Designing a Minibinder for a Bacterial Nucleotidyltransferase Domain

The surface covered here belongs to a bacterial nucleotidyltransferase domain-containing protein. It runs from a helix bearing both nonpolar and charged side chains across a short strand to the loop beyond.

Target sequence: MTDLSITPDDLAVCRRSAQRLREQDREAEVARRAETWRLACVAAGLLRERFDATRVVVFGSLADQERSFTRWSDVDIAAWGISPADTFRALGAVMDISDAPLVNLVDVNTCTASLLETIERDGIDV

Starting minibinder, 86 residues: MSEEKKDEKIELFRPYQGYMPTQQNLEDMLAGLNSFKKLFKSPAKYRYLIALLEQVMEDEAIDEEIREKARSIAESFEERVRELEQ

Computed backbone of the complex, before any changes:
């Protein structure tokens, strides 16, 4: 007799498999977040030491524990105090830290008011 | 360029969404960028900046002299990309 019903043991195996996959995904995300936070700290130090940044803030998906942080996610960094003439040199230096993930720089002197509000509301100083 | 035009903000798009520099900011940025012809060793990073320069070149609201500077820098960066990819 082919068993078309699902036994209690079958349900338990499915639950354990789903839990294992979910745990593996969480562990990978935690590792990506930890590595990416380290890159953000390196970028902040570089911005302060070489470009006179007075404040550096991480925002976007890295700053929000409730958002997924995928392997395609960028590192979003905002900086205060950088001269407009240096903005692209600073972006380039920050981008040189990593090929993946890409580290993006927002110079708050040239960003939209809407983006600045988001950065100040949701960002994390580093 | 008139004083009022210098303060005119220019909306940028992907990948630069969220940037809204004044025309004076753009001119200052381009002047600084022009002095660092061999800034990167990665073609991808030059391509990221070329995308900005192309937006500047194509936006008729931007002063023509600023657009011409952006074109010149973009051409220089494209040559650098070719050198790096040899």
């Amino acid at each position: 007799m082919t068993d078309l019903s699902i036994t209690p043991d079958d349900l338990a195996v499915c639950r354990r498999s789903a839990q294992r996959l979910r745990e593996q995904d969480r562990e990978a995300e935690v590792a990506r977040r930890a590595e990416t936070w380290r890159l953000a700290c390196v970028a902040a130090g570089l911005l302060r030491e070489r470009f006179d940044a007075t404040r550096v803030v991480v925002f976007g998906s890295l700053a929000d524990q409730e958002r997924s942080f995928t392997r395609w996610s960028d590192v979003d960094i905002a900086a205060w105090g950088i001269s407009p003439a240096d903005t692209f040199r600073a972006l380039g230096a920050v981008m040189d830290i990593s090929d993946a993930p890409l580290v993006n720089l927002v110079d708050v002197n040239t960003c939209t008011a809407s983006l600045l509000e988001t950065i100040e509301r949701d960002g994390i100083d580093v | 360029m008139s004083e009022e035009k210098k303060d005119e903000k220019i909306e940028l798009f992907r990948p630069y969404q969220g940037y809204m520099p004044t025309q004076q900011n753009l001119e200052d940025m381009l002047a600084g960028l022009n002095s660092f012809k061999k800034l990167f060793k990665s073609p991808a990073k030059y391509r990221y900046l070329i995308a900005l320069l192309e937006q500047v070149m194509e936006d008729e609201a931007i002063d023509e002299e600023i657009r011409e500077k952006a074109r010149s820098i973009a051409e220089s960066f494209e040559e650098r990309v070719r050198e790096l990819e040899q």

All structures and binding outcomes here come from computed models of the complex, not from measurements. Each step mutates the reference, meaning the best design so far, and mutations always refer to the binder.

Q: The starting design, the first reference, has no reliable placement on the target, so its contacts are unknown. In step 1, what does Phe40Gln + Leu49Gln, in helices 2 and 3, do?

A: It is predicted to destabilize the complex and is dropped. The placement stays uncertain, so contacts cannot explain the result, though losing nonpolar surface may matter.

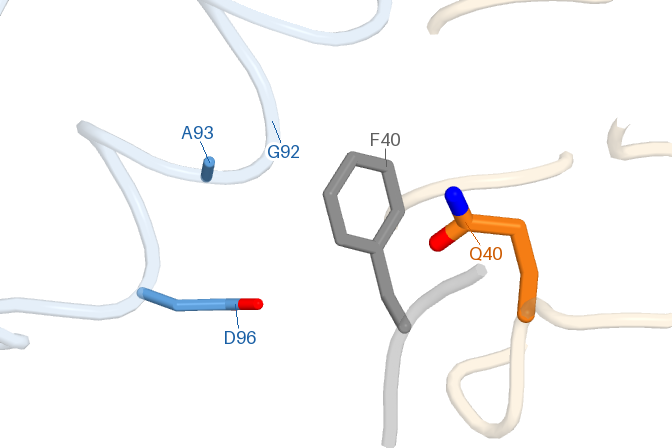
Phe40Gln is shown near target Gly92, Ala93 and Asp96, with the old side chain gray, the new one orange and target residues blue. The close-ups each come from a single predicted structure, whose polar contacts are dashed; the text goes by what most predictions agree on, which may be fewer bonds.

Q: Step 2 tries Phe36Leu in helix 2, also without known contacts. What follows?

A: The smaller side chain is predicted to destabilize the complex, and the reference stands. No dependable binding mode emerges to show why.

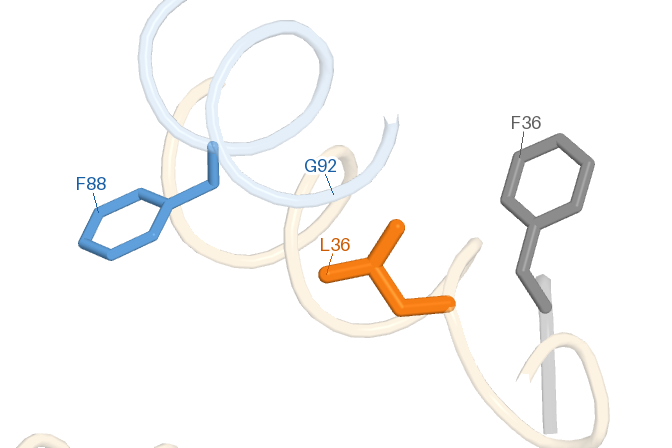
Phe36Leu is shown with target Phe88 and Gly92.

Q: Step 3 adds charges to helices 2 and 3 of the unplaced binder. How does Asn25Glu + Tyr48Arg fare?

A: Predicted stability is about the same, and neither mutation is kept. The binder's position remains unresolved.

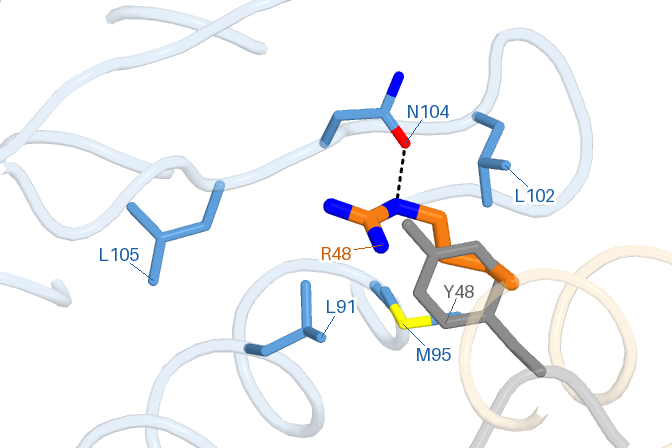
Tyr48Arg is shown near target Leu91, Met95 and Leu102.

Q: Step 4 changes two helix 3 neighbours with no established contacts. What comes of Tyr48Phe + Leu49Phe?

A: The pair is predicted to stabilize the complex and becomes the reference. The binder now docks clearly, with Phe48 against target Leu91 and Met95, and Phe49 against target Phe88, Leu91 and Gly92. Aromatic rings probably suit this nonpolar helix face, where glycine leaves room, but the step does not separate the two mutations.

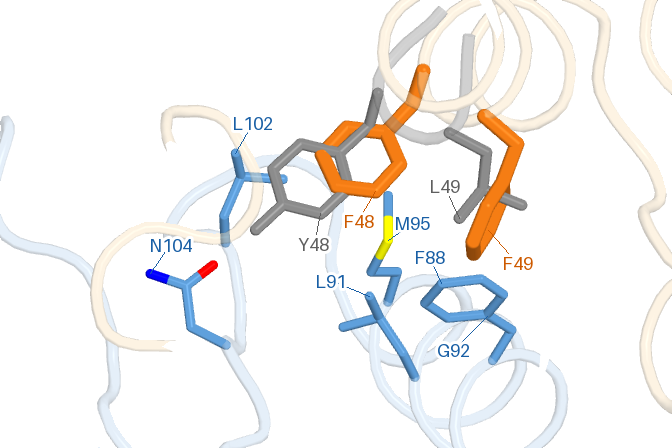
Tyr48Phe + Leu49Phe is shown with target Phe88, Leu91, Gly92 and Met95.

Q: Step 5 is Gly18Ser + Met29Leu + Phe36Leu + Lys45Glu. Loop residue Gly18 shares a backbone hydrogen bond with target Thr112. In helix 2, Met29 touches target Pro84, Thr87 and Phe88, and Phe36 touches target Arg89. Lys45, in helix 3, meets target Met95 and forms a salt bridge with target Asp99. What happens?

A: The set is predicted to destabilize the complex greatly and is discarded. The defined docking disappears. Glutamate may be repelled by target Asp99, although any of the four mutations could contribute.

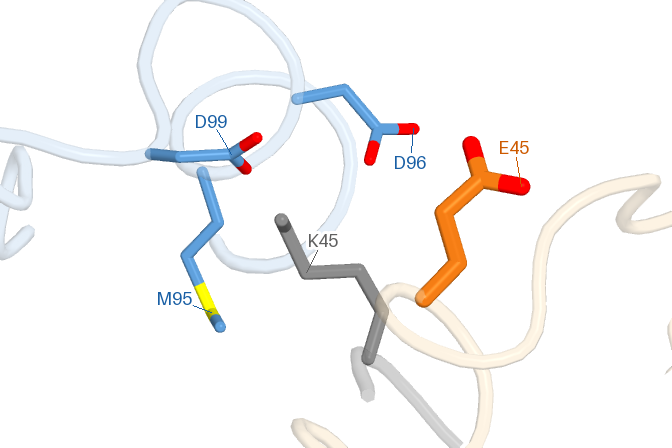
Lys45Glu is shown with target Met95, Asp96 and Asp99.

Q: Loop residue Met20 rests against target Thr112 and shares a backbone hydrogen bond with target Thr110. What does Met20Asn do in step 6?

A: Modelled stability is essentially unchanged, so the reference stays. Asparagine keeps both contacts, suggesting that the backbone matters more here than the side chain.

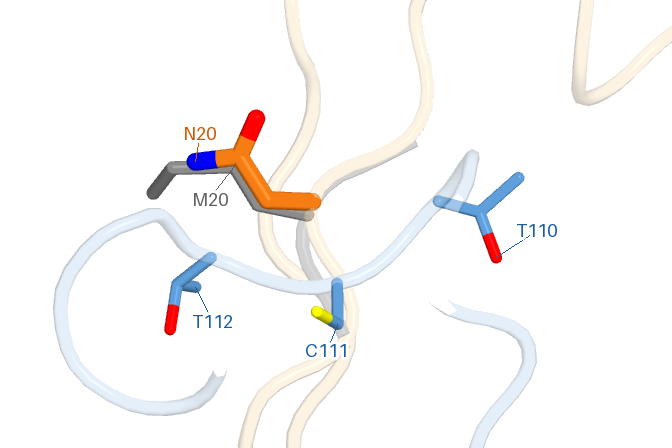
Met20Asn is shown with target Thr110, Cys111 and Thr112.

Q: Next in that loop, Pro21 touches target Thr110. How does Pro21Asn fare in step 7?

A: It is predicted to destabilize the complex severely and is rejected. The binder has no clear placement, perhaps because proline's rigid ring holds the loop in shape for backbone pairing.

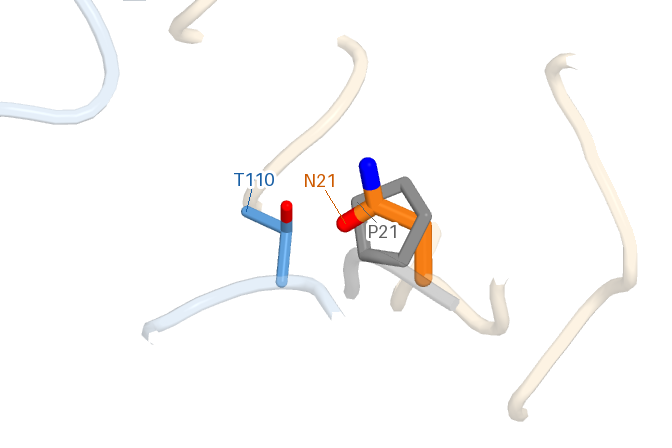
Pro21Asn is shown beside target Thr110.

Q: Step 8 is Leu30His + Leu33Phe + Phe40Leu + Leu52Met, across helices 2 and 3. The three leucines contact target Phe88, and Phe40 lies against target Gly92. What results?

A: A large destabilization is predicted, and the reference holds. No reliable docking remains. Reshaping the pocket around target Phe88 is a plausible cause, but no single mutation can be blamed.

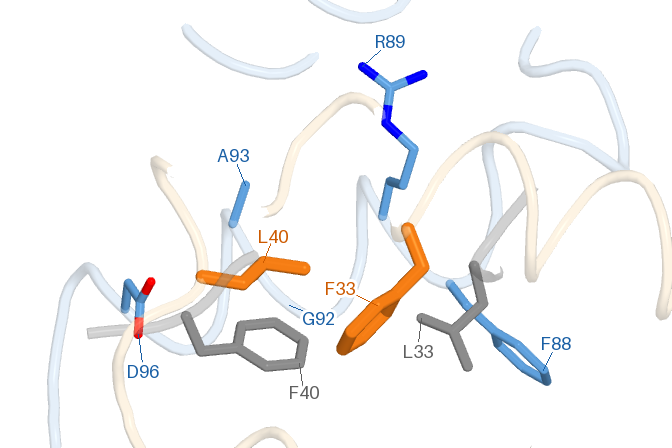
Leu33Phe + Phe40Leu is shown with target Phe88, Arg89 and Gly92.

Q: Phe48, in helix 3, covers target Leu91 and Met95. What does Phe48Met change in step 9?

A: The complex is predicted to be about as stable, and Phe48 stays. Methionine touches only target Met95, so the contact from here to target Leu91 seems dispensable in this design.

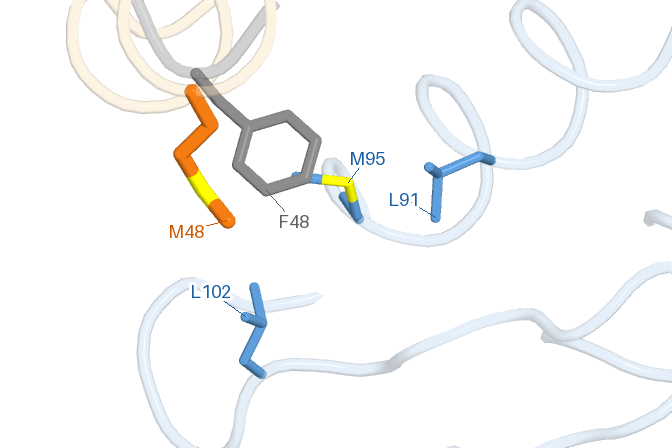
Phe48Met is shown with target Leu91, Met95 and Leu102.

Q: Step 10 is Met20Asn + Met29Gln + Phe40Leu + Asp59Glu. Met20 meets target Thr110 and Thr112, Met29 meets target Pro84, Thr87 and Phe88, and Phe40 meets target Gly92. Loop residue Asp59 has no lasting target contact. What is the effect?

A: Together they are predicted to stabilize the complex, and all four enter the reference. Their earlier contacts persist, and Gln29 adds a hydrogen bond to target Thr87. Elsewhere, binder Tyr16 gains hydrogen bonds to the backbone of target Leu105 and Asp107, binder Tyr19 trades target Val106 for Phe88, and binder Leu30 eases off target Phe88. The added polar bonds may explain the gain, though Gln29 is not tested alone.

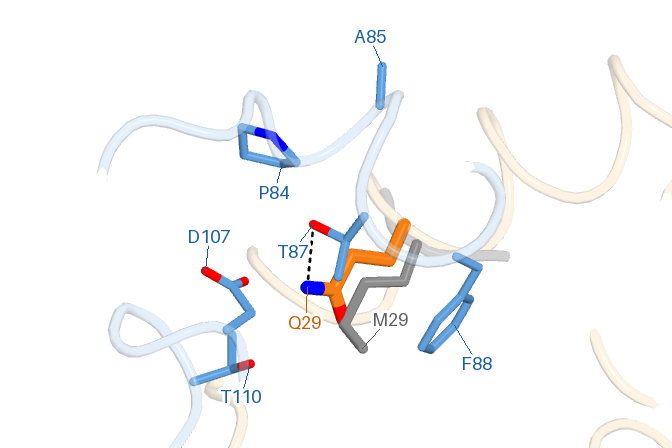
Met29Gln is shown with target Pro84, Thr87, Phe88 and Asp107.

Q: Step 11, Phe48Tyr, restores the starting residue where Phe48 touches target Leu91 and Met95. What does the hydroxyl do?

A: It is predicted to stabilize the complex greatly, giving a new reference. Tyr48 keeps the same partners and makes no hydrogen bond to the target, so local contacts do not explain the gain. Farther away, binder Pro15 settles onto target Phe88 and Leu91, while binder Tyr16 leaves them for target Val106 and loses its bond to target Leu105. In hindsight, Phe49 is probably the useful half of step 4.

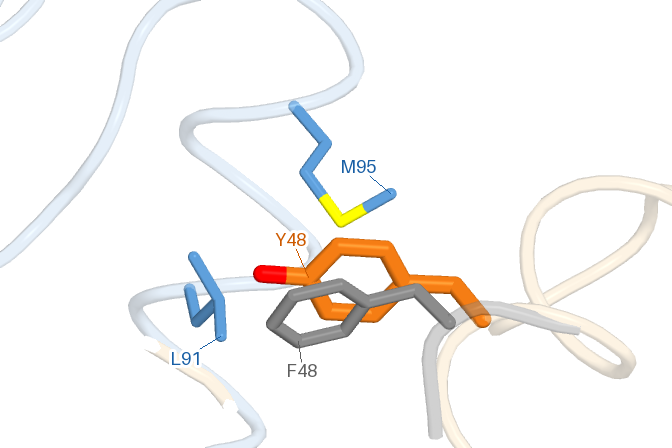
Phe48Tyr is shown with target Leu91 and Met95.

Q: Step 12 is Glu11Asp + Tyr16Met, both at loop positions. Glu11 touches target Thr112. Tyr16 lies against target Val106, Cys111 and Leu115 and hydrogen-bonds to the backbone and side chain of target Asp107. How does the pair fare?

A: It is predicted to destabilize the complex sharply and is not kept. Asp11 makes no steady contact, and Met16 takes binder Pro15's place on target Phe88 and Leu91. New contacts, including binder Gln17 with target Leu115, apparently cannot replace those lost, such as the bonds to target Asp107.

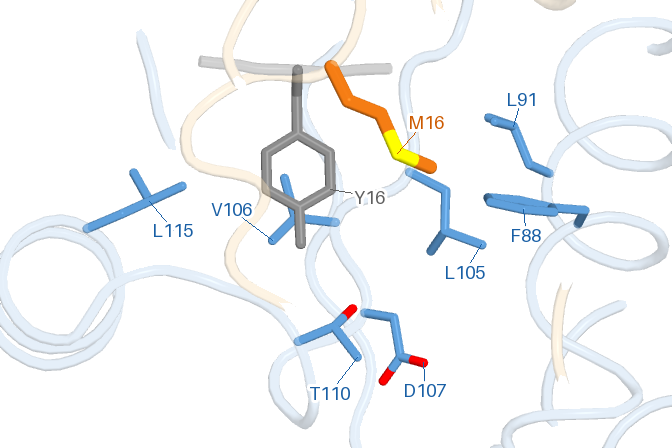
Tyr16Met is shown with target Phe88, Leu91, Val106 and Asp107.

Q: Loop residue Tyr19 leans on target Thr110. What follows from Tyr19Phe in step 13?

A: Removing the hydroxyl is predicted to destabilize the complex strongly, so Tyr19 stays. Phe19 touches target Phe88 as well as Thr110, and binder Leu40 and Lys41 gain contacts, but binder Glu11 and Pro15 lose theirs. The less polar ring may shift the loop unfavorably.

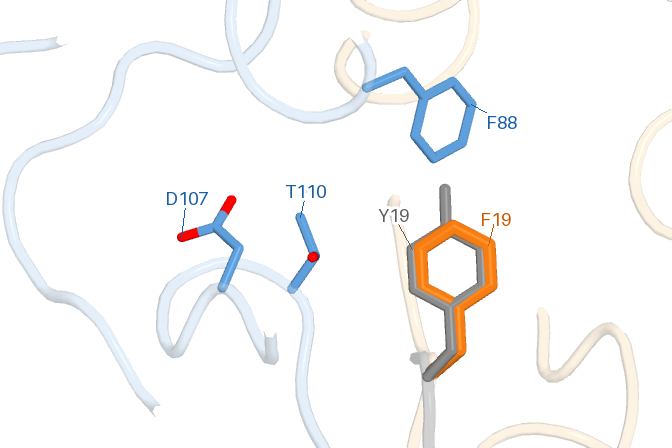
Tyr19Phe is shown with target Phe88, Asp107 and Thr110.

Q: Gln29, in helix 2, sits against target Pro84, Thr87 and Phe88, and now hydrogen-bonds to target Thr87 and Asp107. What does Gln29Phe do in step 14?

A: The models predict a much less stable complex, and Gln29 is retained. The docking becomes uncertain, probably because the ring cannot make those bonds and is bulkier and stiffer than glutamine or methionine.

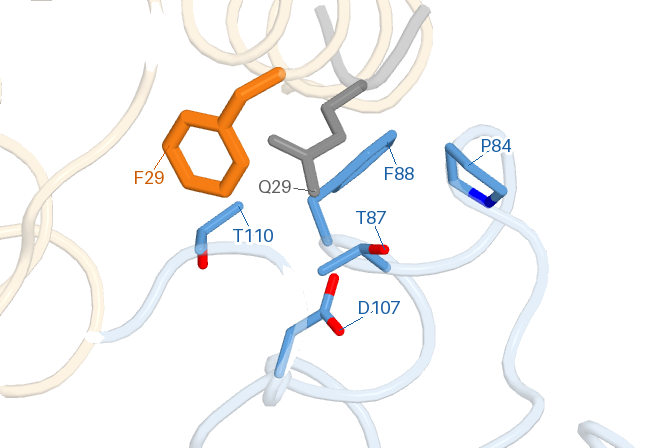
Gln29Phe is shown with target Pro84, Thr87, Phe88 and Asp107.

Q: Step 15 is Tyr16Thr + Leu30Ile + Phe36Trp + Leu52Lys. Tyr16 bonds to target Asp107, Leu30 only grazes target Phe88, Phe36 meets target Phe88 and Arg89, and Leu52 meets target Phe88. What happens?

A: The combination is predicted to destabilize the complex greatly and is dropped. With no trustworthy placement, the cause is open, but losing the tyrosine and putting a charge beside target Phe88 are both candidates.

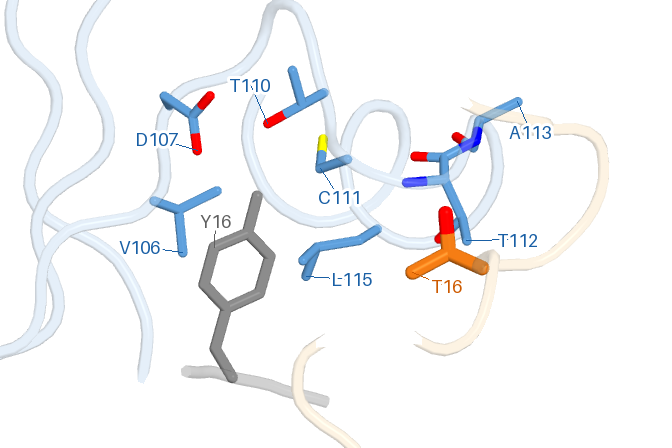
Tyr16Thr is shown with target Val106, Asp107, Cys111 and Leu115.

Q: Step 16 enlarges the helix 2 leucine that just brushes target Phe88. How does Leu30Trp fare?

A: Tryptophan is predicted to destabilize the complex severely, so Leu30 remains. The binder no longer docks clearly, perhaps because the large ring crowds target Phe88 or the binder's own helices.

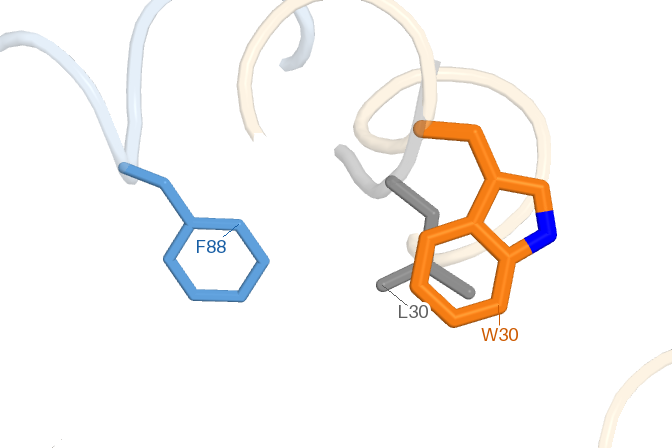
Leu30Trp is shown beside target Phe88.

Q: Step 17 is Tyr16Arg + Gly18Ile + Tyr19His + Leu52Phe. The old residues' partners include target Asp107, Thr112, Thr110 and Phe88, respectively. What results?

A: A large destabilization is predicted, and the reference is unchanged. No clear binding mode survives. Three mutations may distort the same loop, with branched isoleucine restricting a backbone that glycine leaves flexible, although Phe52 could also contribute.

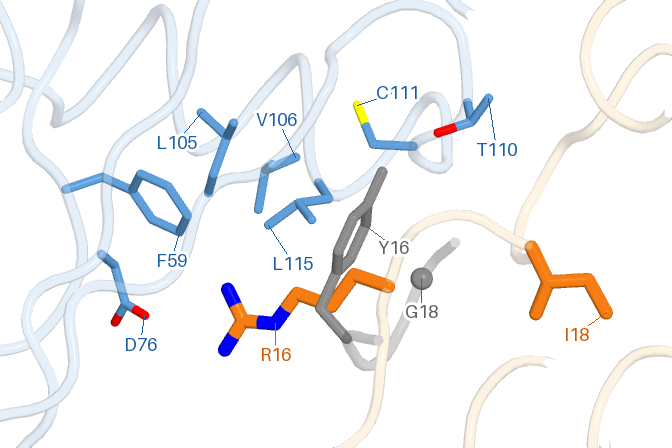
Tyr16Arg + Gly18Ile is shown with target Val106, Thr110, Cys111 and Leu115.

The best design overall comes from step 11. It carries Met20Asn + Met29Gln + Phe40Leu + Leu49Phe + Asp59Glu and is predicted to form a well-defined complex, far more stable than the starting one.

Final sequence: MSEEKKDEKIELFRPYQGYNPTQQNLEDQLAGLNSFKKLLKSPAKYRYFIALLEQVMEEEAIDEEIREKARSIAESFEERVRELEQ

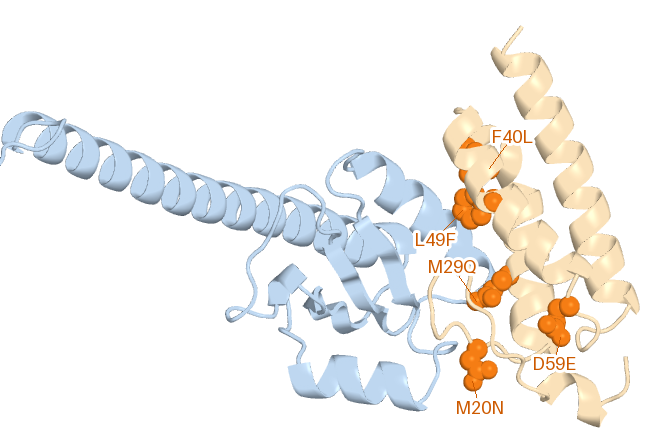
The whole final complex shows the target in pale blue, the binder in pale orange and side chains that differ from the start as orange spheres.

On the target's helix, the predictions favor fitted nonpolar side chains. Binder Pro15, Leu33, Phe36, Phe49 and Leu52 surround target Phe88, and tyrosine is preferred at binder position 48, over target Leu91 and Met95. At the edges, slender, polar Gln29 bonds to target Thr87 and Asp107, while positive Lys45 pairs with target Asp96.

Along the target's strand and loop, they favor a binder loop with tyrosines at 16 and 19, proline at 21, and backbone hydrogen bonds from Gly18 and position 20, which accepts methionine or asparagine. They argue against large rings at binder positions 29 and 30, removing the Tyr19 hydroxyl and replacing Pro21. Less certainly, since the evidence comes from combined mutations, they also discourage replacing Tyr16, reversing the charge of Lys45 and placing a charge beside target Phe88.